The target is a protein from Micrococcales bacteria that contains an (S)-ureidoglycine aminohydrolase cupin domain, and the sequence used here may be just one domain of it.

Target sequence: MSAGGESAADEAAAVTGAGGVTGMQPGSVVHARGASLSHEPVEGWQKVSGEPTTAAHELGAFAGTEFGLWEMSAGSMLDVEADEVFLVIGGTATVEFLEPELPSIDLEPGSIVRLGEGMRTRWTVTGAPLRKLYVVEGGE

The site spans a short helix carrying Gly44, Trp45 and Gln46, together with strands and loops. It is rich in acidic residues and also includes Leu78, Val80 and Arg120. The binder is a 78-residue miniprotein with two helices.

Starting binder: QFKFFRRMAKKFLRMLKNFIKDYENGKLTEEKQEEFISALPDFIRALKRELKKEKKKKKKKKKKKKKKKKKGKKKKKR

The predicted pose of the binder on its target:
Amino acid sequence: MSAGGESAADEAAAVTGAGGVTGMQPGSVVHARGASLSHEPVEGWQKVSGEPTTAAHELGAFAGTEFGLWEMSAGSMLDVEADEVFLVIGGTATVEFLEPELPSIDLEPGSIVRLGEGMRTRWTVTGAPLRKLYVVEGGE
Amino acid sequence: QFKFFRRMAKKFLRMLKNFIKDYENGKLTEEKQEEFISALPDFIRALKRELKKEKKKKKKKKKKKKKKKKKGKKKKKR
Repeated sequence: MSAGGESAADEAAAVTGAGGVTGMQPGSVVHARGASLSHEPVEGWQKVSGEPTTAAHELGAFAGTEFGLWEMSAGSMLDVEADEVFLVIGGTATVEFLEPELPSIDLEPGSIVRLGEGMRTRWTVTGAPLRKLYVVEGGE
Repeated sequence: QFKFFRRMAKKFLRMLKNFIKDYENGKLTEEKQEEFISALPDFIRALKRELKKEKKKKKKKKKKKKKKKKKGKKKKKR
């Protein structure tokens, strides 16, 4: 009883942070809010204001998709989007849709957003960092 | 694994697809042109960085093969 429970609990507990986790298997867990992510400055063409940085960390794949965590620090940047669904885990931001032109949206924890392939956007993060769980079409 | 370059390349591909679509539909504004042109140096820089990594990788692989071949010849000589 204790040996079996100990083994299962140890395996579940070992998959708690995003740091080194890739290829998440059934039964594993990552605690998205506390996971450490490595940031890079945005590309020159992306920079609108401030000194924003972003991080992306793929966690796994399932059903033809890949999923992971993405994060942006304070500032504004341009982006060109993938076909995607995301859930905001933390932070606040505004997303402007430049093309196609759509009403801007305000993001907060719990926001679920659908993005279309090739949408041109401008992200402005005010409650940094903005962190999201994303789901996109899987790689080849 | 070159996950960073893969993400950069996918994003550049999306930008190129947008550019072509806009050109074909007569919707290629100056703003869109400047956006695409502005991204070229960044993509070129990322590509050069990745090719440099691959060049170093091939050099190491070639060195290992050369050392293995020389060791194999010495053993066969015996």

Every structure and every effect on binding below is a computer model's estimate, and none has been measured. Each round mutates the parent sequence, meaning the best binder so far.

Round 1. On the binder's first helix, Lys3 forms a salt bridge with target Glu58, while Arg14 pairs with target Glu117 and rests against Val80 and Ala82. What do Lys3Arg and Arg14Gln do together?

Prediction: Predicted affinity decreases sharply, and the parent sequence stays. The model cannot place the variant reliably. Lys3Arg preserves charge, so the loss of Arg14's charge and reach is the likelier cause.

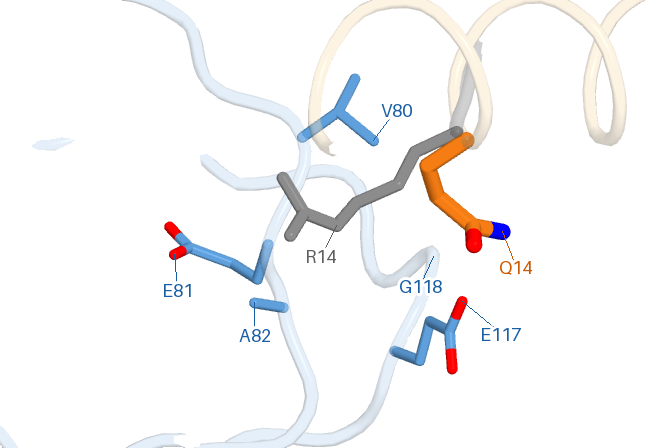
Arg14Gln near target Val80, Ala82 and Glu117, with the old side chain gray, the new one orange and target residues blue. The close-ups each come from a single predicted structure, whose polar contacts are dashed; only those that persist from model to model count as bonds in the text.

Round 2. Binder Lys11 lies against target Trp45 and pairs with Asp79. On the second helix, Asp42 touches target Glu43 and Trp45 and hydrogen-bonds to the backbone of Gly44 and Trp45. How do Lys11Arg and Asp42Glu fare?

Prediction: The predicted effect is positive, and both mutations enter the parent sequence. Arg11 still meets Trp45 but now pairs with Glu43, and Glu42 keeps the Gly44 bond. Binder Arg14 exchanges its salt bridge for hydrogen bonds to the backbone of target Val80 and Glu81. Arg11 may ease the repulsion between Glu42 and Glu43, though either mutation could explain the gain.

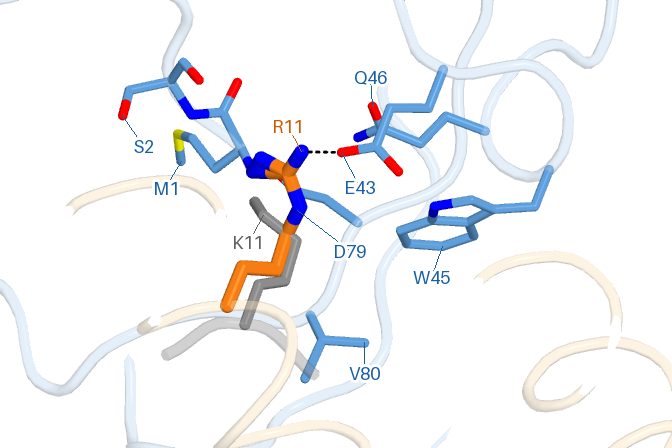
Lys11Arg with target Glu43, Trp45 and Asp79.

Round 3. Binder Lys17 only grazes target Glu117, and Ser38 is similarly marginal against target Trp45. What follows from Lys17Gly and Ser38Leu?

Prediction: The pair is expected to hurt and is dropped. Gly17 has no lasting contact, and Leu38 engages Trp45 no better than serine. Glycine may weaken the first helix with little gained in return.

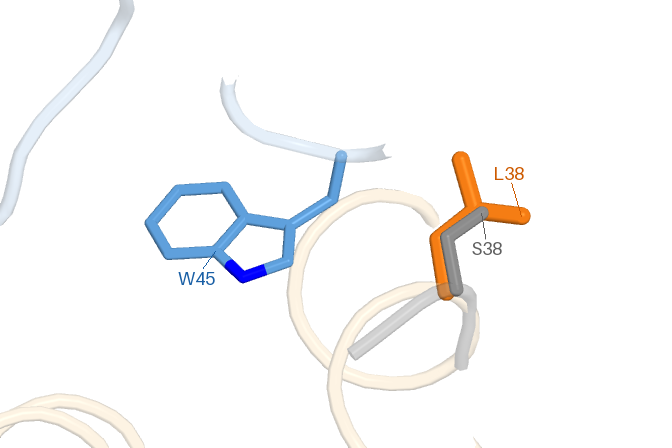
Ser38Leu beside target Trp45.

Round 4. Binder Met8 leans on target Glu43, while Glu35 contacts target Trp45 and forms a salt bridge with Arg120. What is the effect of Met8Arg and Glu35Ile?

Prediction: Predicted affinity increases, so this becomes the parent sequence. Arg8 adds a salt bridge to its contact with Glu43. Ile35 gives up the Arg120 pairing and lightly brushes Trp45 and Leu78. Positive charge plausibly suits the acidic loop, and a nonpolar side chain the greasy patch, but their contributions cannot be separated.

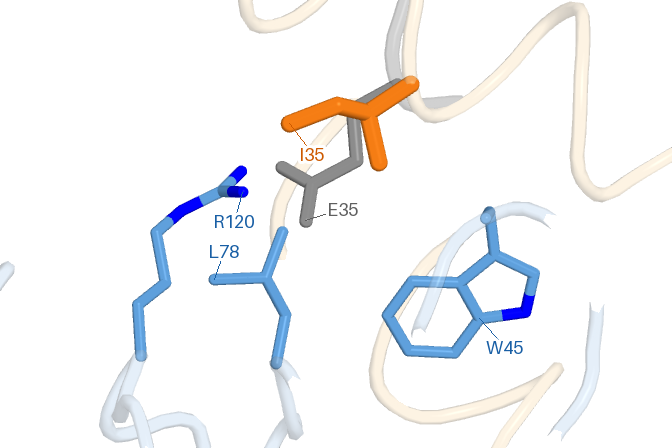
Glu35Ile among target Trp45, Leu78 and Arg120.

Round 5. In the binder's second helix, Lys32 pairs with target Glu99 and lies against the like-charged Arg120, and Ala39 sits on target Trp45. How does the binder respond to Lys32Pro and Ala39Ser?

Prediction: There is a large predicted loss, and neither mutation is kept. No dependable binding arrangement emerges. Proline removes the charge and probably distorts the helix, while serine puts a hydroxyl at a nonpolar contact.

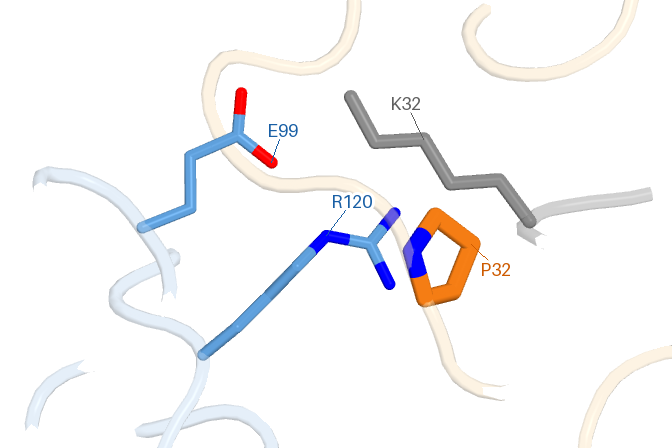
Lys32Pro near target Glu99 and Arg120, with the variant laid onto the earlier pose.

Round 6. Binder Asp22 forms a salt bridge with target Arg120 close to the acidic Glu99, and Ile35 skims target Trp45 and Leu78. What happens with Asp22Glu and Ile35Ala?

Prediction: The variant is far inferior by the computed score and is discarded. Its position on the target is uncertain. A longer acid may fit poorly beside Glu99, or alanine may leave the nonpolar patch uncovered.

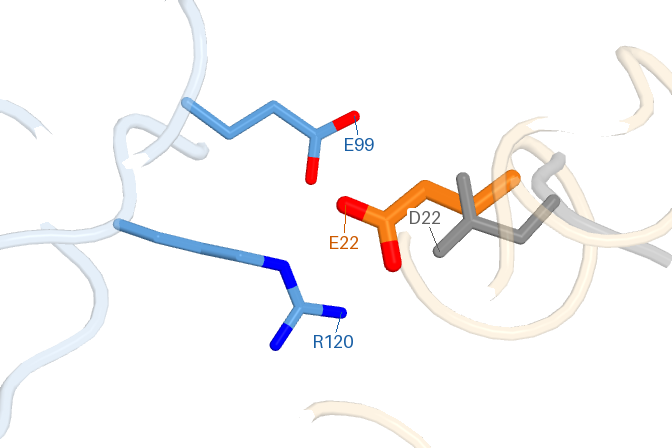
Asp22Glu near target Glu99 and Arg120, with the variant overlaid on the earlier pose.

Round 7. Binder Phe4 rests on target Glu40, Ser38 scarcely reaches target Trp45, and Lys73 has no stable contact. What comes of Phe4Arg, Ser38Gln and Lys73Leu?

Prediction: The result is a predicted gain, and all three join the parent sequence. Gln38 lies against Trp45 and hydrogen-bonds to the backbone of target Gly44. Arg4 just reaches Glu40, and Leu73 stays off the interface. Binder Arg7 and Glu42 gain backbone hydrogen bonds to target Ala56 and Trp45, respectively. Glutamine's reach is an attractive explanation, although added positive charge near Glu40 could also contribute.

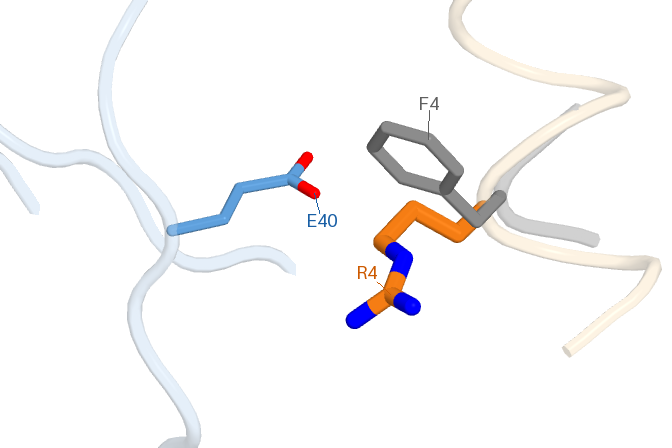
Phe4Arg beside target Glu40, with the old binder laid onto the new pose.

Round 8. Binder Gln38 and Glu42 both hydrogen-bond to the backbone of target Gly44, and both engage Trp45. What if Gln38Asn and Glu42Asp shorten each by one carbon?

Prediction: The predicted effect is negative, leaving the parent sequence unchanged. Asn38 loses its hydrogen bond and most of its Trp45 contact. Asp42 holds Gly44 but loses the bond to Trp45. The chemical groups are preserved, so reach probably matters at one or both positions.

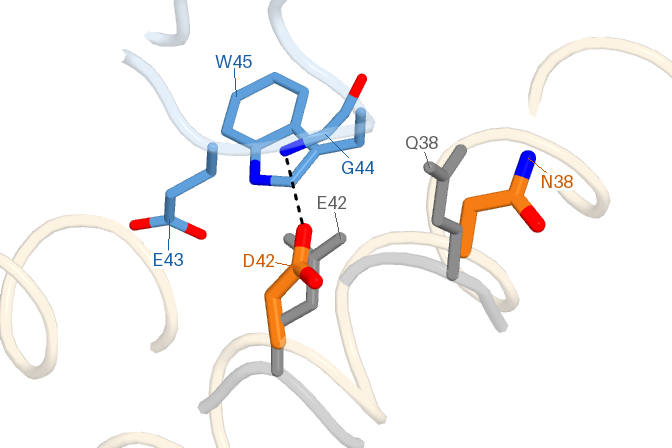
Gln38Asn and Glu42Asp with target Glu43, Gly44 and Trp45.

Round 9. Binder Met15 spans target Trp45 and Val80, Gln38 contacts target Gly44 and Trp45, and Lys60 has no steady partner. How do Met15Leu, Gln38Glu and Lys60Pro compare with the parent sequence?

Prediction: Predicted affinity is about the same, and the mutations are not adopted. Leu15 and Glu38 both still lie on Trp45, though the Val80 contact and the Gly44 bond disappear. Pro60 makes no lasting contact. Covering the tryptophan may matter more than those lost interactions.

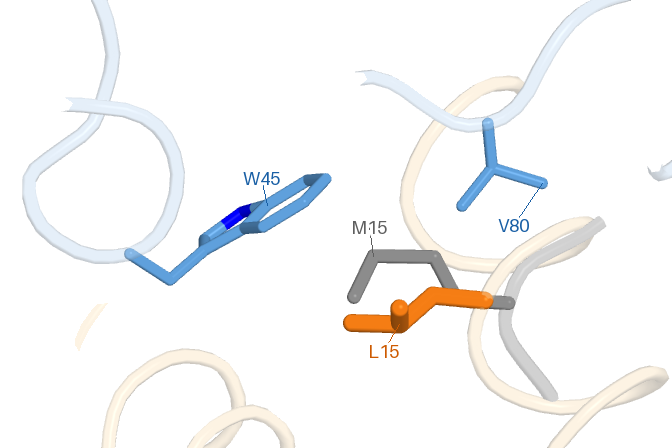
Met15Leu with target Trp45 and Val80.

Round 10. Binder Ile35 lightly touches target Trp45 and Leu78, and Glu42 bonds to the backbone of target Gly44 and Trp45. What is expected when Ile35Glu and Glu42Asp restore the starting residues?

Prediction: Predicted affinity falls steeply, and the parent sequence stands. Asp42 again loses the Trp45 bond. Glu35 meets Trp45 and regains its salt bridge with target Arg120, but binder Asp22 and Lys32 lose their contacts with that arginine. Since the loss exceeds that of round 8, which also included Glu42Asp, Glu35 probably contributes, perhaps by competing for Arg120.

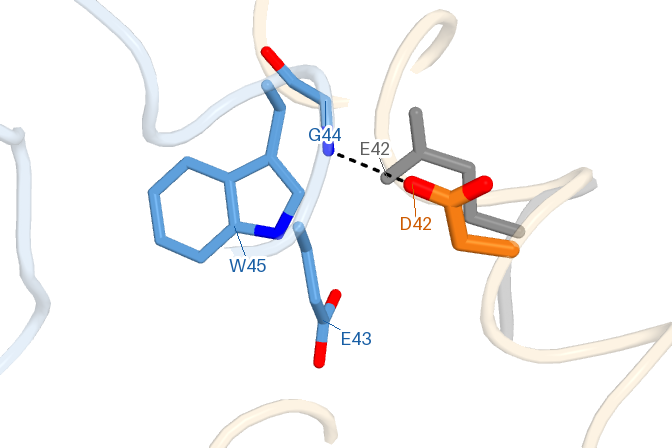
Glu42Asp beside target Glu43, Gly44 and Trp45.

Round 11. Binder Lys3 forms a salt bridge with target Glu58, and Arg6 does so with both Glu58 and Glu66. What does the exchange of Lys3Arg and Arg6Lys produce?

Prediction: The predicted effect is neutral, so the parent sequence is retained. The salt bridges fade, leaving Arg3 just touching Glu58 and Lys6 grazing target Glu66 and Glu140. General positive charge may suffice here. This tolerance also points toward Arg14Gln as the problem in round 1.

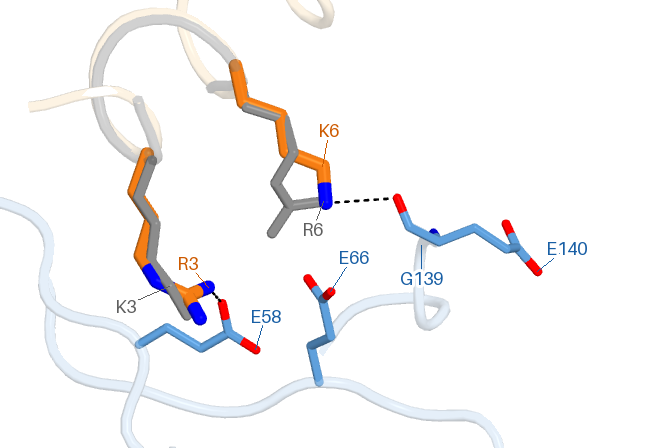
Lys3Arg and Arg6Lys with target Glu58, Glu66 and Glu140.

Round 12. Binder Asp22 pairs with target Arg120 near Glu99, while Ile35 borders target Trp45 and Leu78. What results when Asp22Gln and Ile35Asp move the negative charge between these positions?

Prediction: The move is expected to hurt badly and is not kept. Gln22 hydrogen-bonds to Glu99, and Asp35 contacts Trp45 and pairs with Arg120. The binder shifts, and its Arg7 loses the bond to target Ala56. As in round 10, Arg120 seems better served from position 22 than from 35.

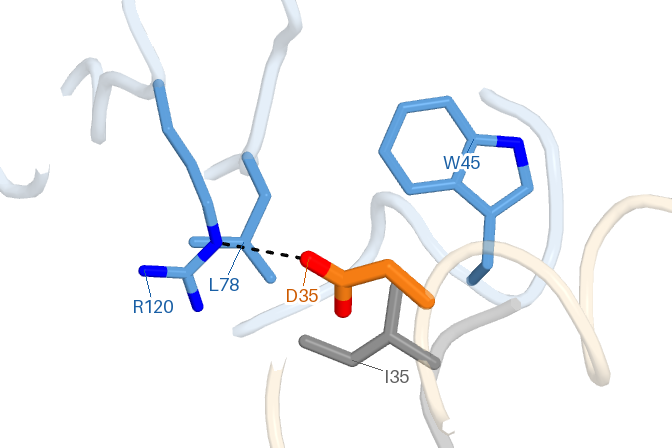
Ile35Asp among target Trp45, Leu78 and Arg120.

Round 13. Lys61 and Lys64, in the binder's lysine-rich end, have no persistent target contacts. What do Lys61Asp and Lys64Leu change?

Prediction: Predicted affinity hardly moves, and the parent sequence stays. Neither new residue finds a steady partner, which probably explains why even a charge reversal is tolerated.

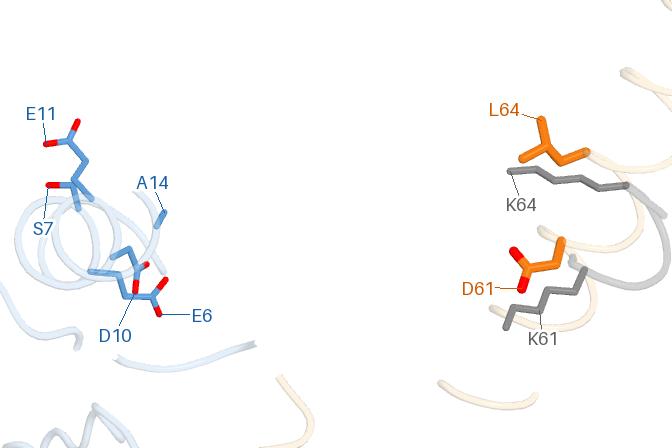
Lys61Asp and Lys64Leu with target Glu6, Asp10 and Glu11.

Round 14. Binder Asp22 pairs with target Arg120, Ile35 brushes target Trp45 and Leu78, and Lys68 is off the interface. How do Asp22Trp, Ile35Lys and Lys68Ser perform?

Prediction: A large predicted loss rules the variant out. Trp22 lies against target Glu99 and Arg120 without a salt bridge, Lys35 meets Leu78, and Ser68 remains unengaged. Binder Gln38 loses its bond to target Gly44. Bulk may be a poor substitute for charge at 22, and lysine may be unwelcome near Leu78 and Arg120.

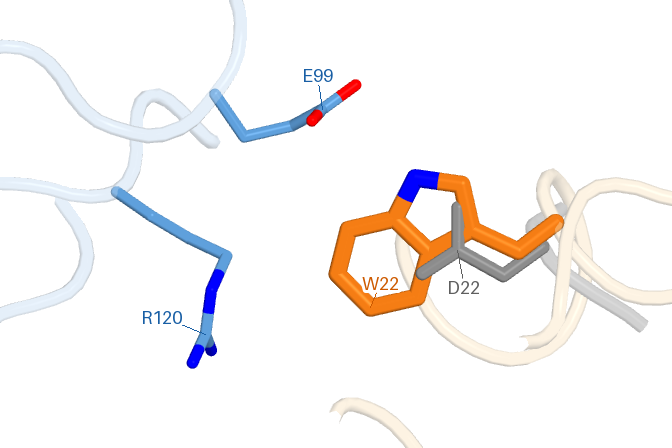
Asp22Trp with target Glu99 and Arg120.

Round 15. Binder Arg14 hydrogen-bonds to the backbone of target Val80 and Glu81 and rests on Glu81, Ala82 and Glu117. Lys64 and Lys68 lack stable contacts. What follows from Arg14Ala, Lys64Ile and Lys68Ala?

Prediction: Predicted affinity decreases, and the mutations are set aside. Ala14 only skims Val80 and Glu117, while the other two positions remain unengaged. The missing arginine is the likely cause, since alanine cannot replace its side-chain hydrogen bonds.

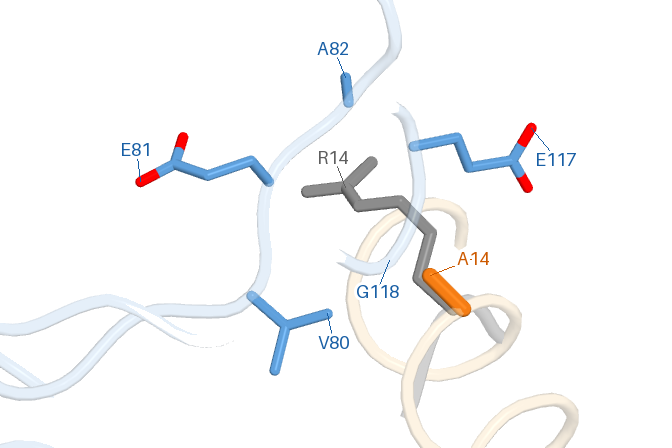
Arg14Ala with target Val80, Glu81, Ala82 and Glu117.

Round 16. Binder Arg7 lies on target Ala56 and bonds to its backbone, while Lys32 pairs with target Glu99 beside Arg120. What is the outcome of Arg7Gly and Lys32Phe?

Prediction: The variant is inferior by the computed score, so the parent sequence remains. The binder shifts, and Gly7 forms a backbone hydrogen bond with target Asp10 instead. Phe32 contacts Arg120 but cannot pair with Glu99, and binder Arg8 loses its salt bridge with target Glu43. Removing these positive anchors, and perhaps loosening the helix with glycine, may explain the loss.

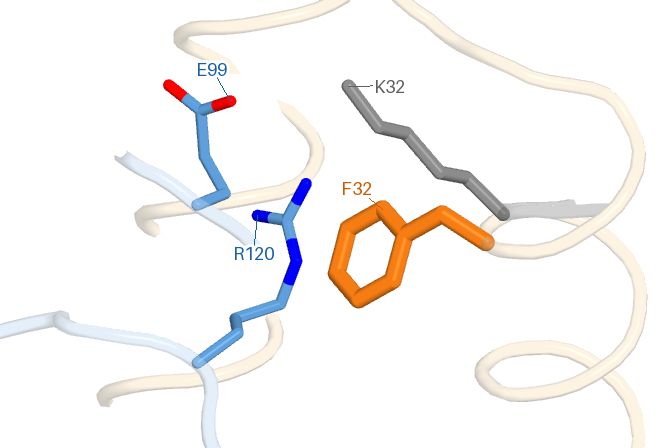
Lys32Phe near target Glu99 and Arg120.

Round 17. Binder Arg4 grazes target Glu40, and Arg11 pairs with target Glu43 while lying on Trp45. What do Arg4Lys and Arg11Glu do?

Prediction: The predicted effect is strongly negative, and the variant is dropped. The model finds no reliable placement. Arg4Lys is conservative, so the likelier cause is Glu11 facing the acidic Glu43 and Asp79.

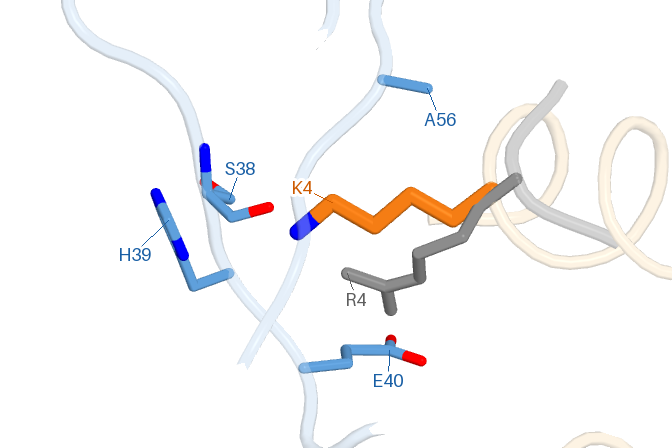
Arg4Lys with target His39, Glu40 and Ala56.

The best design is the one from round 7, carrying Phe4Arg, Met8Arg, Lys11Arg, Glu35Ile, Ser38Gln, Asp42Glu and Lys73Leu. Its predicted affinity is far above that of the starting binder, and its interface is modelled with confidence.

Final binder: QFKRFRRRAKRFLRMLKNFIKDYENGKLTEEKQEIFIQALPEFIRALKRELKKEKKKKKKKKKKKKKKKKKGLKKKKR

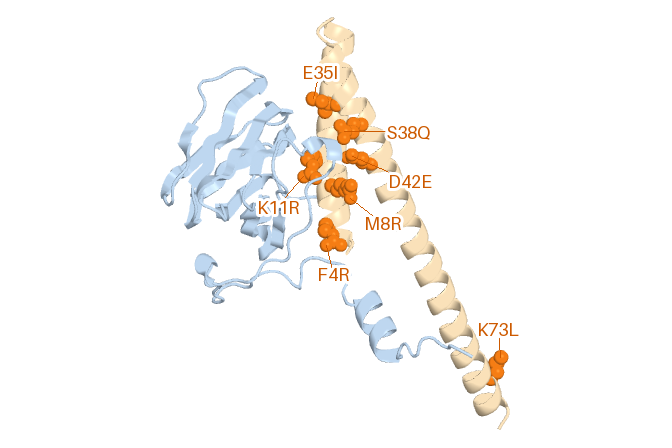
The final complex, with the target pale blue, the binder pale orange and side chains that differ from the start as orange spheres.

The predictions favor a positively charged first helix facing this acidic target. Arginines at binder positions 8 and 11 meet target Glu43, while those at 7 and 14 hydrogen-bond to the target backbone. Positions 3 and 6 appear to accept lysine or arginine.

Around target Trp45, the predictions favor a nonpolar residue at binder position 15, alanine at 39, isoleucine at 35, and the reach of glutamine or glutamate at 38 and glutamate at 42. Binder Asp22 and Lys32 complement target Arg120 and Glu99, respectively, while the positions tested from 60 onward seem to matter little.

Because mutations always come in groups, each preference is an inference. With that caution, the predictions argue against an acid at 11, losing the arginine at 14, replacing Asp22, a charged or very small residue at 35, shortening 38 and 42, and glycine or proline in the helical stretches that meet the target.